The binder covers a patch of nodulation protein NodN, from Alphaproteobacteria, where prolines and aromatic side chains offer a surface to pack against and an acidic loop lies to one side. The binder is an 87-residue minibinder that meets this patch with its second and fourth helices.

Target sequence: MTVNLDQLHELIGEDLAPSSWILVDQEMISAFGRLTGDEQFIHMDPERARDATPFGGTIAHGFLTLSLASRMALEAQPKIQGQTMGVNYGFDRVRFLHPVASGKRVRGRFSLSEILPKGRGRVLLNYAFSIEIEEEETPALSAQWLTLFYFEEDI

Starting binder: SNEALIKKAREYLEEIEKKDLSQEEKVSYIYEFFLMYLPLKDKGISAETLRELIEIFEELLPYFDEKHRKVVEKVIEILKKELEKVQ

Structure prediction before any mutation:
């Protein structure tokens, strides 16, 4: 969906349509663990995780779950008419709230909290962001996610 | 530390007793505790600490419905197995 800045202001406080569901399976978790070097048994060893933890099996790394945010934003956040680029500026806060068990699906939820003009064709957006877990009331994480958009009239 | 584990467990018991939490919010406290417990267990936990933790978790059971109580019961089972190893 593409919006202009007036339409974007009308979205403040509104829950956007969620992203699609993403399956977080053991292959994904194991690949992330090998890639990043976090190979703790709670992520890598299903039998041991089932027997030695209350999770019922392995869980995703918190950072794996967070890393899916970019894919979720590409799908769920509106495009802004006239933008040239957007960058992941950072987060004011991230809280990891609930483990994501292997085999669960997750999706992103976005609500625009603020639109902050920064001058020189820049606009900072603050999104209230959470990652929901299929069939769970508690999200995997919540965050205040800052994205910076650039607007230029030429080139 | 052993003392930090007991302190945290009692804080979560108090939160679960005092606040109007959903069952899933209560379970999230149990998971948070367990993620703190694992690295501290690897450094050594005394039998006395394990007995105290088991007692605290048994006090939590009435606050959970039948479905969510299984998470607490699993933690108790794990703590009891660990107690057997250190005695």
């Amino acid at each position: 969906m593409t919006v202009n800045l007036d339409q974007l202001h009308e979205l403040i406080g509104e829950d956007l349509a969620p992203s699609s569901w993403i399956l977080v399976d053991q292959e994904m978790i194991s690949a992330f663990g090998r890639l990043t070097g976090d190979e703790q048994f709670i992520h890598m060893d299903p039998e041991r995780a089932r027997d030695a933890t209350p999770f019922g099996g392995t869980i995703a790394h918190g950072f794996l779950t967070l890393s899916l945010a970019s894919r979720m934003a590409l799908e769920a956040q509106p495009k802004i008419q006239g933008q040239t680029m957007g960058v992941n500026y950072g987060f004011d806060r991230v809280r990891f709230l609930h483990p994501v068990a292997s085999g669960k699906r997750v999706r992103g939820r976005f609500s625009l909290s603020e639109i902050l003009p920064k001058g020189r064709g820049r606009v900072l957006l603050n999104y209230a962001f959470s990652i929901e877990i299929e069939e769970e009331e508690t999200p995997a994480l919540s965050a205040q996610w800052l994205t910076l958009f650039y607007f230029e009239e030429d080139i | 530390s052993n003392e930090a584990l007991i302190k945290k467990a009692r804080e979560y018991l108090e939160e679960i007793e005092k606040k109007d939490l959903s069952q899933e919010e209560k379970v999230s406290y149990i998971y948070e505790f367990f993620l703190m417990y694992l690295p501290l267990k690897d450094k050594g936990i005394s039998a006395e600490t394990l007995r105290e933790l088991i007692e605290i978790f048994e006090e939590l059971l009435p606050y959970f419905d039948e479905k969510h109580r299984k998470v607490v019961e699993k933690v108790i089972e794990i703590l009891k197995k660990e107690l057997e190893k250190v005695q």

All structures and binding changes here are computed predictions, not experimental observations. Each design makes replacements in the parent sequence, meaning the best binder so far.

## Design 1: position 78

Binder Ile78, in helix 4, rests against target Ala52 and Thr53. What is changing isoleucine 78 to asparagine likely to do to binding?

Prediction: Likely diminish it greatly. No reliable bound arrangement emerges, so the new contacts are unknown. A polar amide is probably a poor substitute for isoleucine's hydrophobic packing.

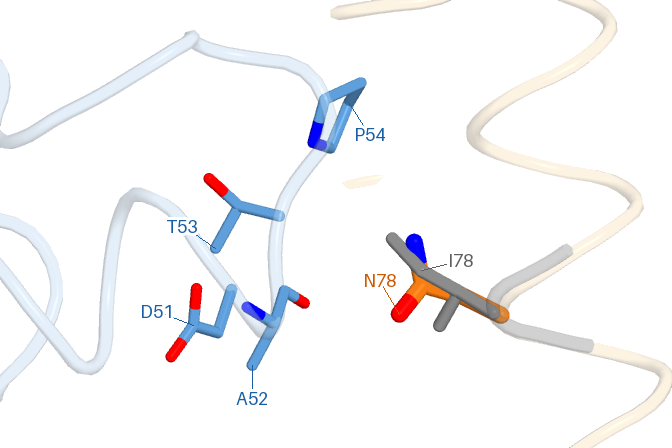
Isoleucine 78 (gray, the old side chain) to asparagine (orange, the new one), with target Ala52 and Thr53 in blue. Dashes in these pictures mark polar contacts in a single prediction; the description keeps to bonds found in a majority of the models.

## Design 2: positions 24, 25 and 38

In binder helix 2, Glu24 lies near target Glu136 and Glu137, hydrogen-bonding to the latter's backbone. Binder Glu25 grazes target Thr138, and binder Leu38 grazes target Phe41 and Ile42. Would you expect glutamate 24 to tryptophan, glutamate 25 to glutamine and leucine 38 to glutamate to destabilise the complex?

Prediction: Yes, it is likely destabilised. The tryptophan meets target His98 and hydrogen-bonds to Thr138, and the new glutamate lies against target Phe41. Binder Tyr31 loses target His98. That loss, or a charge beside a hydrophobic ring, may outweigh the gains.

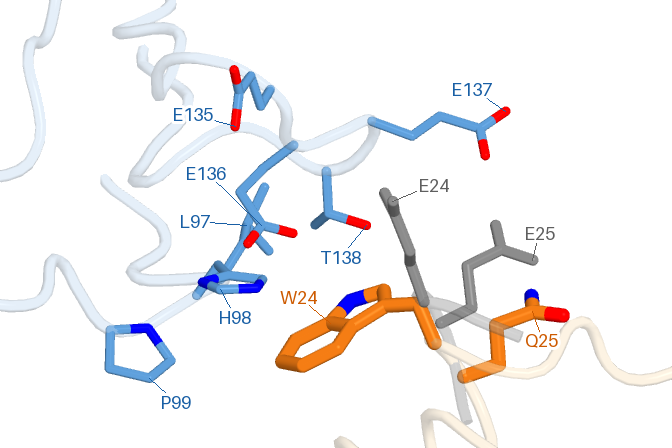
Glutamate 24 to tryptophan and glutamate 25 to glutamine, near target His98, Glu137 and Thr138.

## Design 3: positions 31, 37 and 78

Binder Tyr31, in helix 2, contacts target Pro54, Phe55, His98 and Pro99. Binder Tyr37 has no lasting contact, while Ile78 covers target Ala52 and Thr53. Which binds more tightly, the parent sequence or a variant with tyrosine 31 to leucine, tyrosine 37 to leucine and isoleucine 78 to lysine?

Prediction: The parent sequence, by a wide computed margin. The variant cannot be placed on the target with confidence. Losing the ring at 31 may hurt, though replacing Ile78 alone is already costly in design 1.

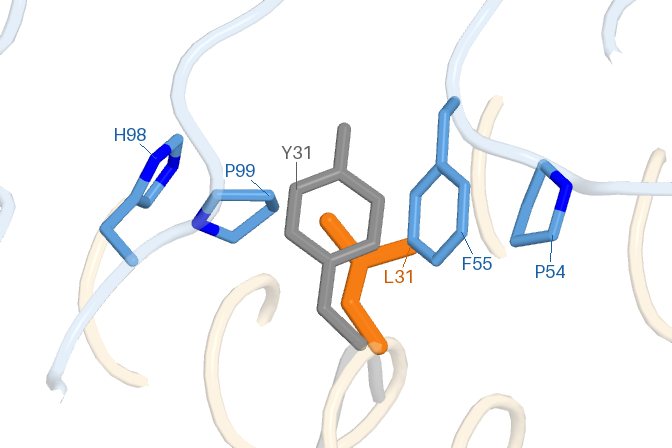
Tyrosine 31 to leucine, overlaid on the parent's pose, with target Pro54, Phe55, His98 and Pro99.

## Design 4: position 25

Binder Glu25 only brushes target Thr138. What is glutamate 25 to lysine likely to do to binding?

Prediction: Likely enhance it, and Lys25 joins the parent sequence. The lysine makes no persistent contact, so contacts do not explain the gain. A positive charge may simply suit the neighbourhood of target Glu136 and Glu137.

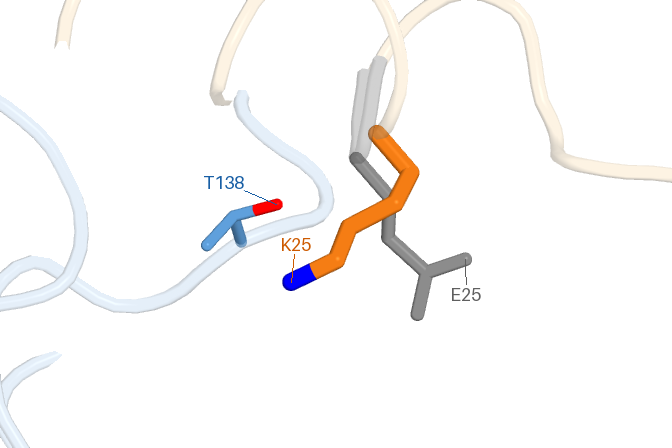
Glutamate 25 to lysine, beside target Thr138.

## Design 5: position 32

Binder Glu32, in helix 2, has no regular partner on the target. Would you expect glutamate 32 to asparagine to destabilise the complex?

Prediction: No, it is likely stabilised, and Asn32 is carried forward. The asparagine hydrogen-bonds to the backbone of target Leu97, and binder Ser28 gains a hydrogen bond to target His98. The short, neutral amide can both donate and accept hydrogen bonds, which probably suits this loop.

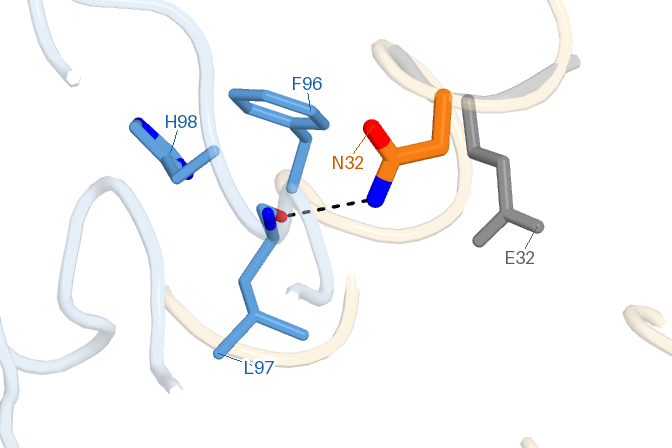
Glutamate 32 to asparagine, with target Phe96, Leu97 and His98.

## Design 6: position 31

Binder Tyr31 bridges two target loops, at Pro54 and Phe55 and at His98 and Pro99. Compare the tyrosine 31 to tryptophan variant with the parent sequence: which binds more tightly?

Prediction: Neither; they are modelled as about equivalent, so Tyr31 stays. Tryptophan hydrogen-bonds to the target's Pro54 backbone and lies against Phe55, Pro99 and Ala101. Binder Leu35 reaches target Ile59, but binder Ser28 loses its hydrogen bond to target Thr138. Gains and losses seem to cancel.

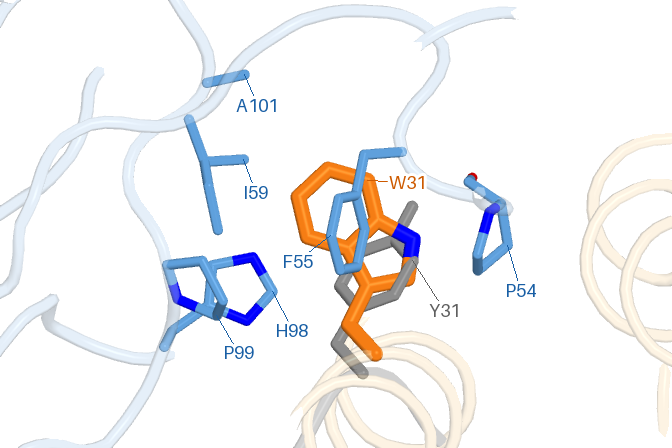
Tyrosine 31 to tryptophan, among target Pro54, Phe55, Pro99 and Ala101.

## Design 7: positions 24, 38 and 74

Binder Glu24 sits near target Glu137, and binder Leu38 skims target Phe41 and Ile42. Binder Lys74, in helix 4, leans on target Pro54 and hydrogen-bonds to the Asp51 backbone. What are glutamate 24 to lysine, leucine 38 to valine and lysine 74 to phenylalanine likely to do to binding?

Prediction: Likely diminish it sharply. The new lysine hydrogen-bonds to the target's Glu135 backbone, valine meets target Ile42, and phenylalanine covers target Ala52 through Pro54. Binder Ile78 loses target Thr53. The missing bond to Asp51 may contribute, but no replacement is isolated.

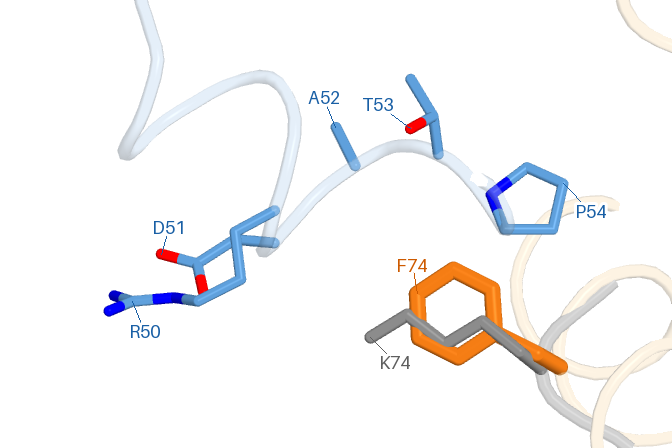
Lysine 74 to phenylalanine, beside target Arg50 through Pro54.

## Design 8: positions 25, 35 and 71

Binder Lys25 and Val71 lightly touch target Thr138 and Pro54, respectively, while binder Leu35 presses on target Phe55. Would you expect lysine 25 to leucine, leucine 35 to methionine and valine 71 to tryptophan to destabilise the complex?

Prediction: Yes, probably severely. The new leucine finds no steady partner, methionine contacts target Ile42 and Phe55, and tryptophan contacts target Pro54, Phe55 and Pro99. Binder Ser22 loses its hydrogen bond to target Glu137, and binder Ser28 loses those to target His98 and Thr138. Added bulk may shift the binder away from these polar partners.

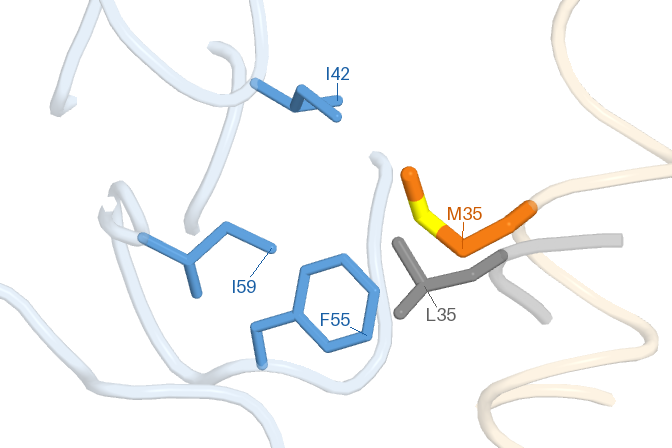
Leucine 35 to methionine, with target Ile42, Phe55 and Ile59.

## Design 9: positions 28, 35 and 74

Binder Ser28 hydrogen-bonds to target His98 and Thr138, binder Leu35 meets target Phe55, and binder Lys74 holds target Asp51 and Pro54. Which binds more tightly, the parent sequence or a variant with serine 28 to isoleucine, leucine 35 to valine and lysine 74 to glutamate?

Prediction: The parent sequence is expected to, by far. On the target, isoleucine touches His98, valine hardly reaches Phe55, and glutamate keeps only Pro54. Binder positions 28, 32 and 74 all lose hydrogen bonds, a plausible shared cause.

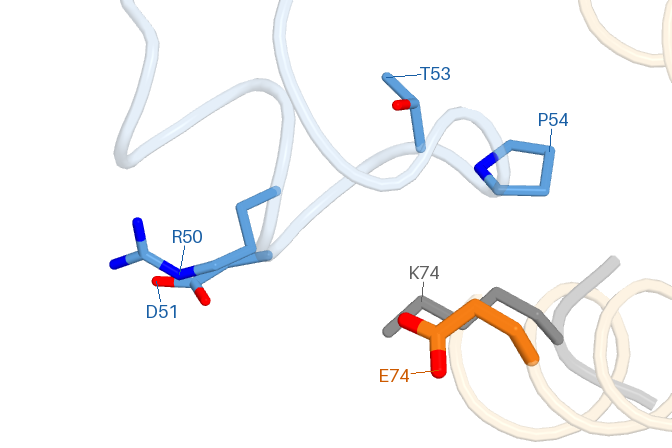
Lysine 74 to glutamate, near target Asp51 and Pro54.

## Design 10: positions 28, 35 and 75

Binder Ser28 bonds to target His98 and Thr138, while binder Leu35 and Val75 rest on target Phe55 and Pro54, respectively. What are serine 28 to tyrosine, leucine 35 to alanine and valine 75 to isoleucine likely to do to binding?

Prediction: Likely weaken it greatly. Isoleucine retains target Pro54, but alanine loses target Phe55. Tyrosine lies against target Leu97, whose hydrogen bond with binder Asn32 disappears. Crowding at 28 and a gap at 35 could both contribute.

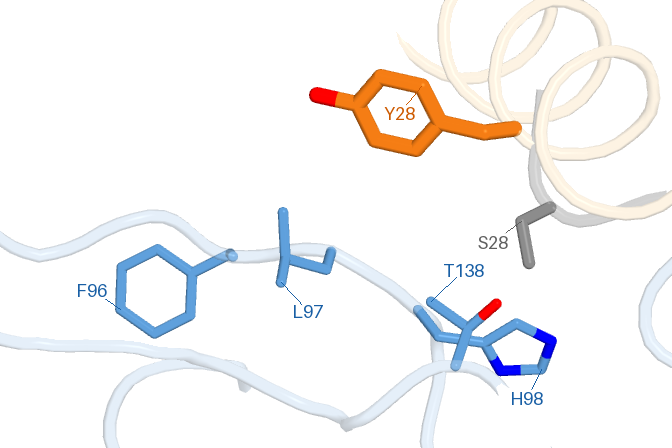
Serine 28 to tyrosine, with target Leu97, His98 and Thr138.

## Design 11: position 74

Binder Lys74 touches target Pro54 and hydrogen-bonds to the Asp51 backbone. Would you expect lysine 74 to tyrosine to destabilise the complex?

Prediction: Yes, a large destabilisation is likely. Tyrosine keeps both contacts and adds target Thr53, yet binder Ile78 loses target Ala52. The contacts hardly explain so large a drop; lysine's charge or flexibility may matter.

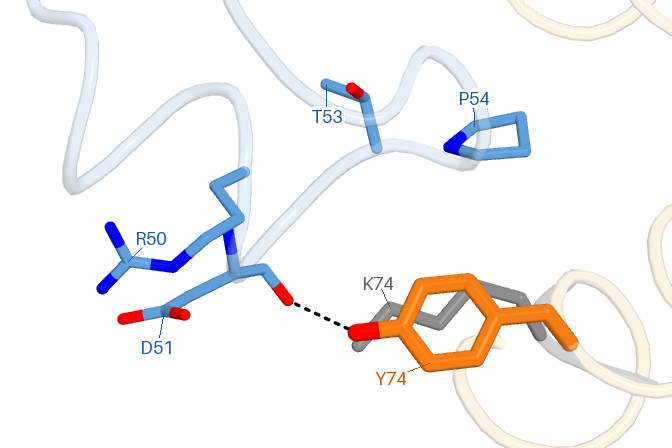
Lysine 74 to tyrosine, beside target Asp51, Thr53 and Pro54.

## Design 12: position 75

Binder Val75, in helix 4, sits against target Pro54. Compare the valine 75 to threonine variant with the parent sequence: which binds more tightly?

Prediction: Neither; their computed binding is similar, and Val75 stays. Threonine only grazes the proline, but its valine-like shape may make it tolerable.

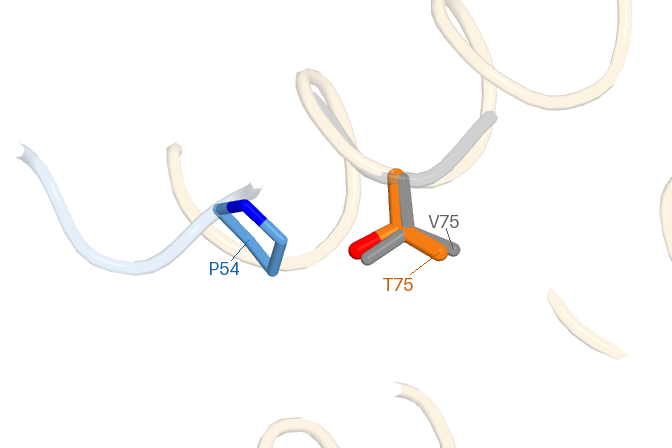
Valine 75 to threonine, next to target Pro54.

## Design 13: positions 22, 25 and 28

Binder Ser22, in a loop, hydrogen-bonds to target Glu137. Binder Lys25 brushes target Thr138, and binder Ser28 bonds to target His98 and Thr138. What are serine 22 to arginine, lysine 25 to tyrosine and serine 28 to tyrosine likely to do to binding?

Prediction: Likely diminish it greatly. Arginine forms a salt bridge with target Glu137, while binder Tyr25 makes no stable contact. As in design 10, binder Tyr28 meets target Leu97 and binder Asn32 loses its bond there, suggesting that the ring is too bulky.

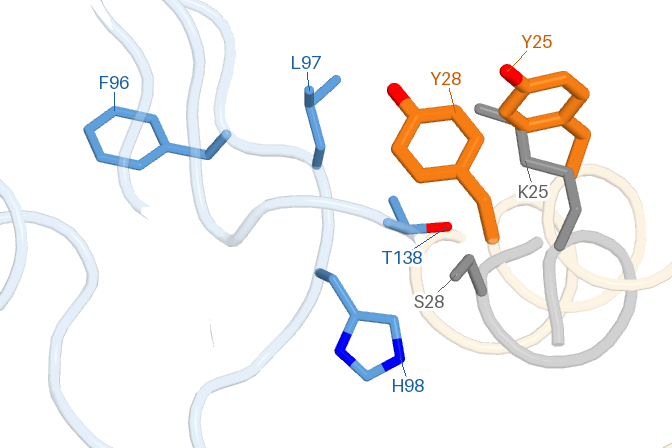
Serine 28 to tyrosine and lysine 25 to tyrosine, near target Leu97, His98 and Thr138.

## Design 14: positions 17, 24 and 40

Binder Glu17 (helix 1) and Leu40 (helix 2) lack lasting contacts, and binder Glu24 lies near target Glu137. Would you expect glutamate 17 to glutamine, glutamate 24 to serine and leucine 40 to valine to destabilise the complex?

Prediction: No, it is likely stabilised, and all three replacements enter the parent sequence. The serine hydrogen-bonds to target Glu136 and Thr138 and nestles against Glu137, although binder Ser28 releases Thr138. Glutamine and valine make no steady contacts. New bonds and reduced repulsion at 24 are the likeliest explanation, though that replacement is not tested alone.

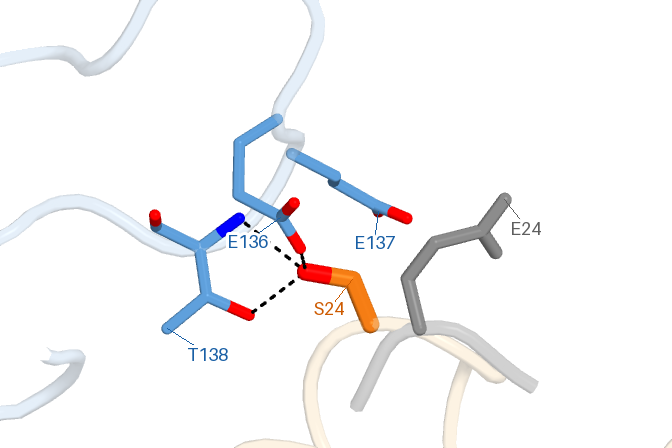
Glutamate 24 to serine, with target Glu136, Glu137 and Thr138.

## Design 15: positions 28, 34 and 74

Binder Ser28 bonds to target His98, binder Phe34 covers target Thr53 through Phe55, and binder Lys74 engages target Asp51 and Pro54. Which binds more tightly, the parent sequence or a variant with serine 28 to glutamate, phenylalanine 34 to isoleucine and lysine 74 to glutamine?

Prediction: The parent sequence, by a large predicted margin. On the target, glutamate skims Leu97, isoleucine retains only Pro54, and glutamine scarcely reaches that proline. Binder Ser22 and Ser24 also lose hydrogen bonds, so the damage probably spans the interface.

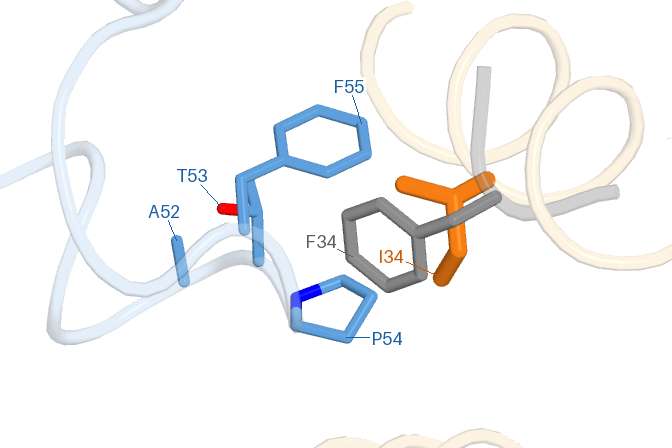
Phenylalanine 34 to isoleucine, beside target Thr53, Pro54 and Phe55.

## What this target wants

Design 14 is the best overall, predicted to bind far better than the start. It carries Gln17, Ser24, Lys25, Asn32 and Val40.

Final binder: SNEALIKKAREYLEEIQKKDLSQSKKVSYIYNFFLMYLPVKDKGISAETLRELIEIFEELLPYFDEKHRKVVEKVIEILKKELEKVQ

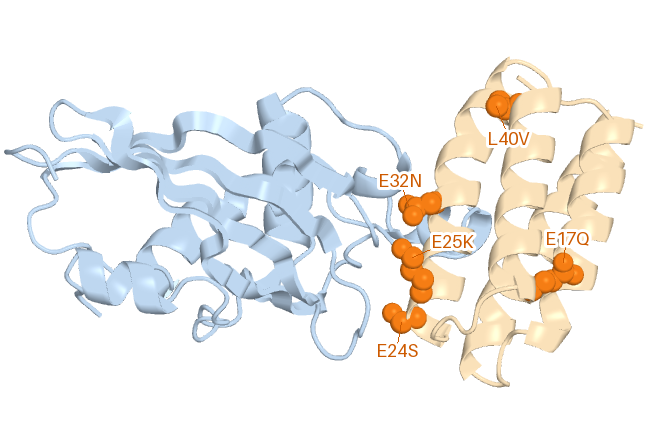
The final complex, with the target pale blue, the binder pale orange and side chains that differ from the start as orange spheres.

The predictions favor a hydrophobic centre in which binder Tyr31, Phe34, Leu35 and Ile78 cover target Ala52 through Phe55, with Tyr31 also reaching target His98 and Pro99. Single replacements support isoleucine at binder position 78 and lysine at 74, while 31 accepts tryptophan and 75 accepts threonine. Evidence for 34 and 35 comes only from combined replacements.

Around that centre, they favor small hydrogen-bonding side chains on the binder: asparagine at 32 and, less certainly, serines at 22, 24 and 28. Near the target's acidic loop, lysine is preferred to glutamate at binder position 25.

They argue against polar residues at 78, aromatic rings at 74 and, tentatively, larger side chains at 28 or smaller ones at 34 and 35. Extra packing is not expected to help when it displaces the surrounding hydrogen bonds.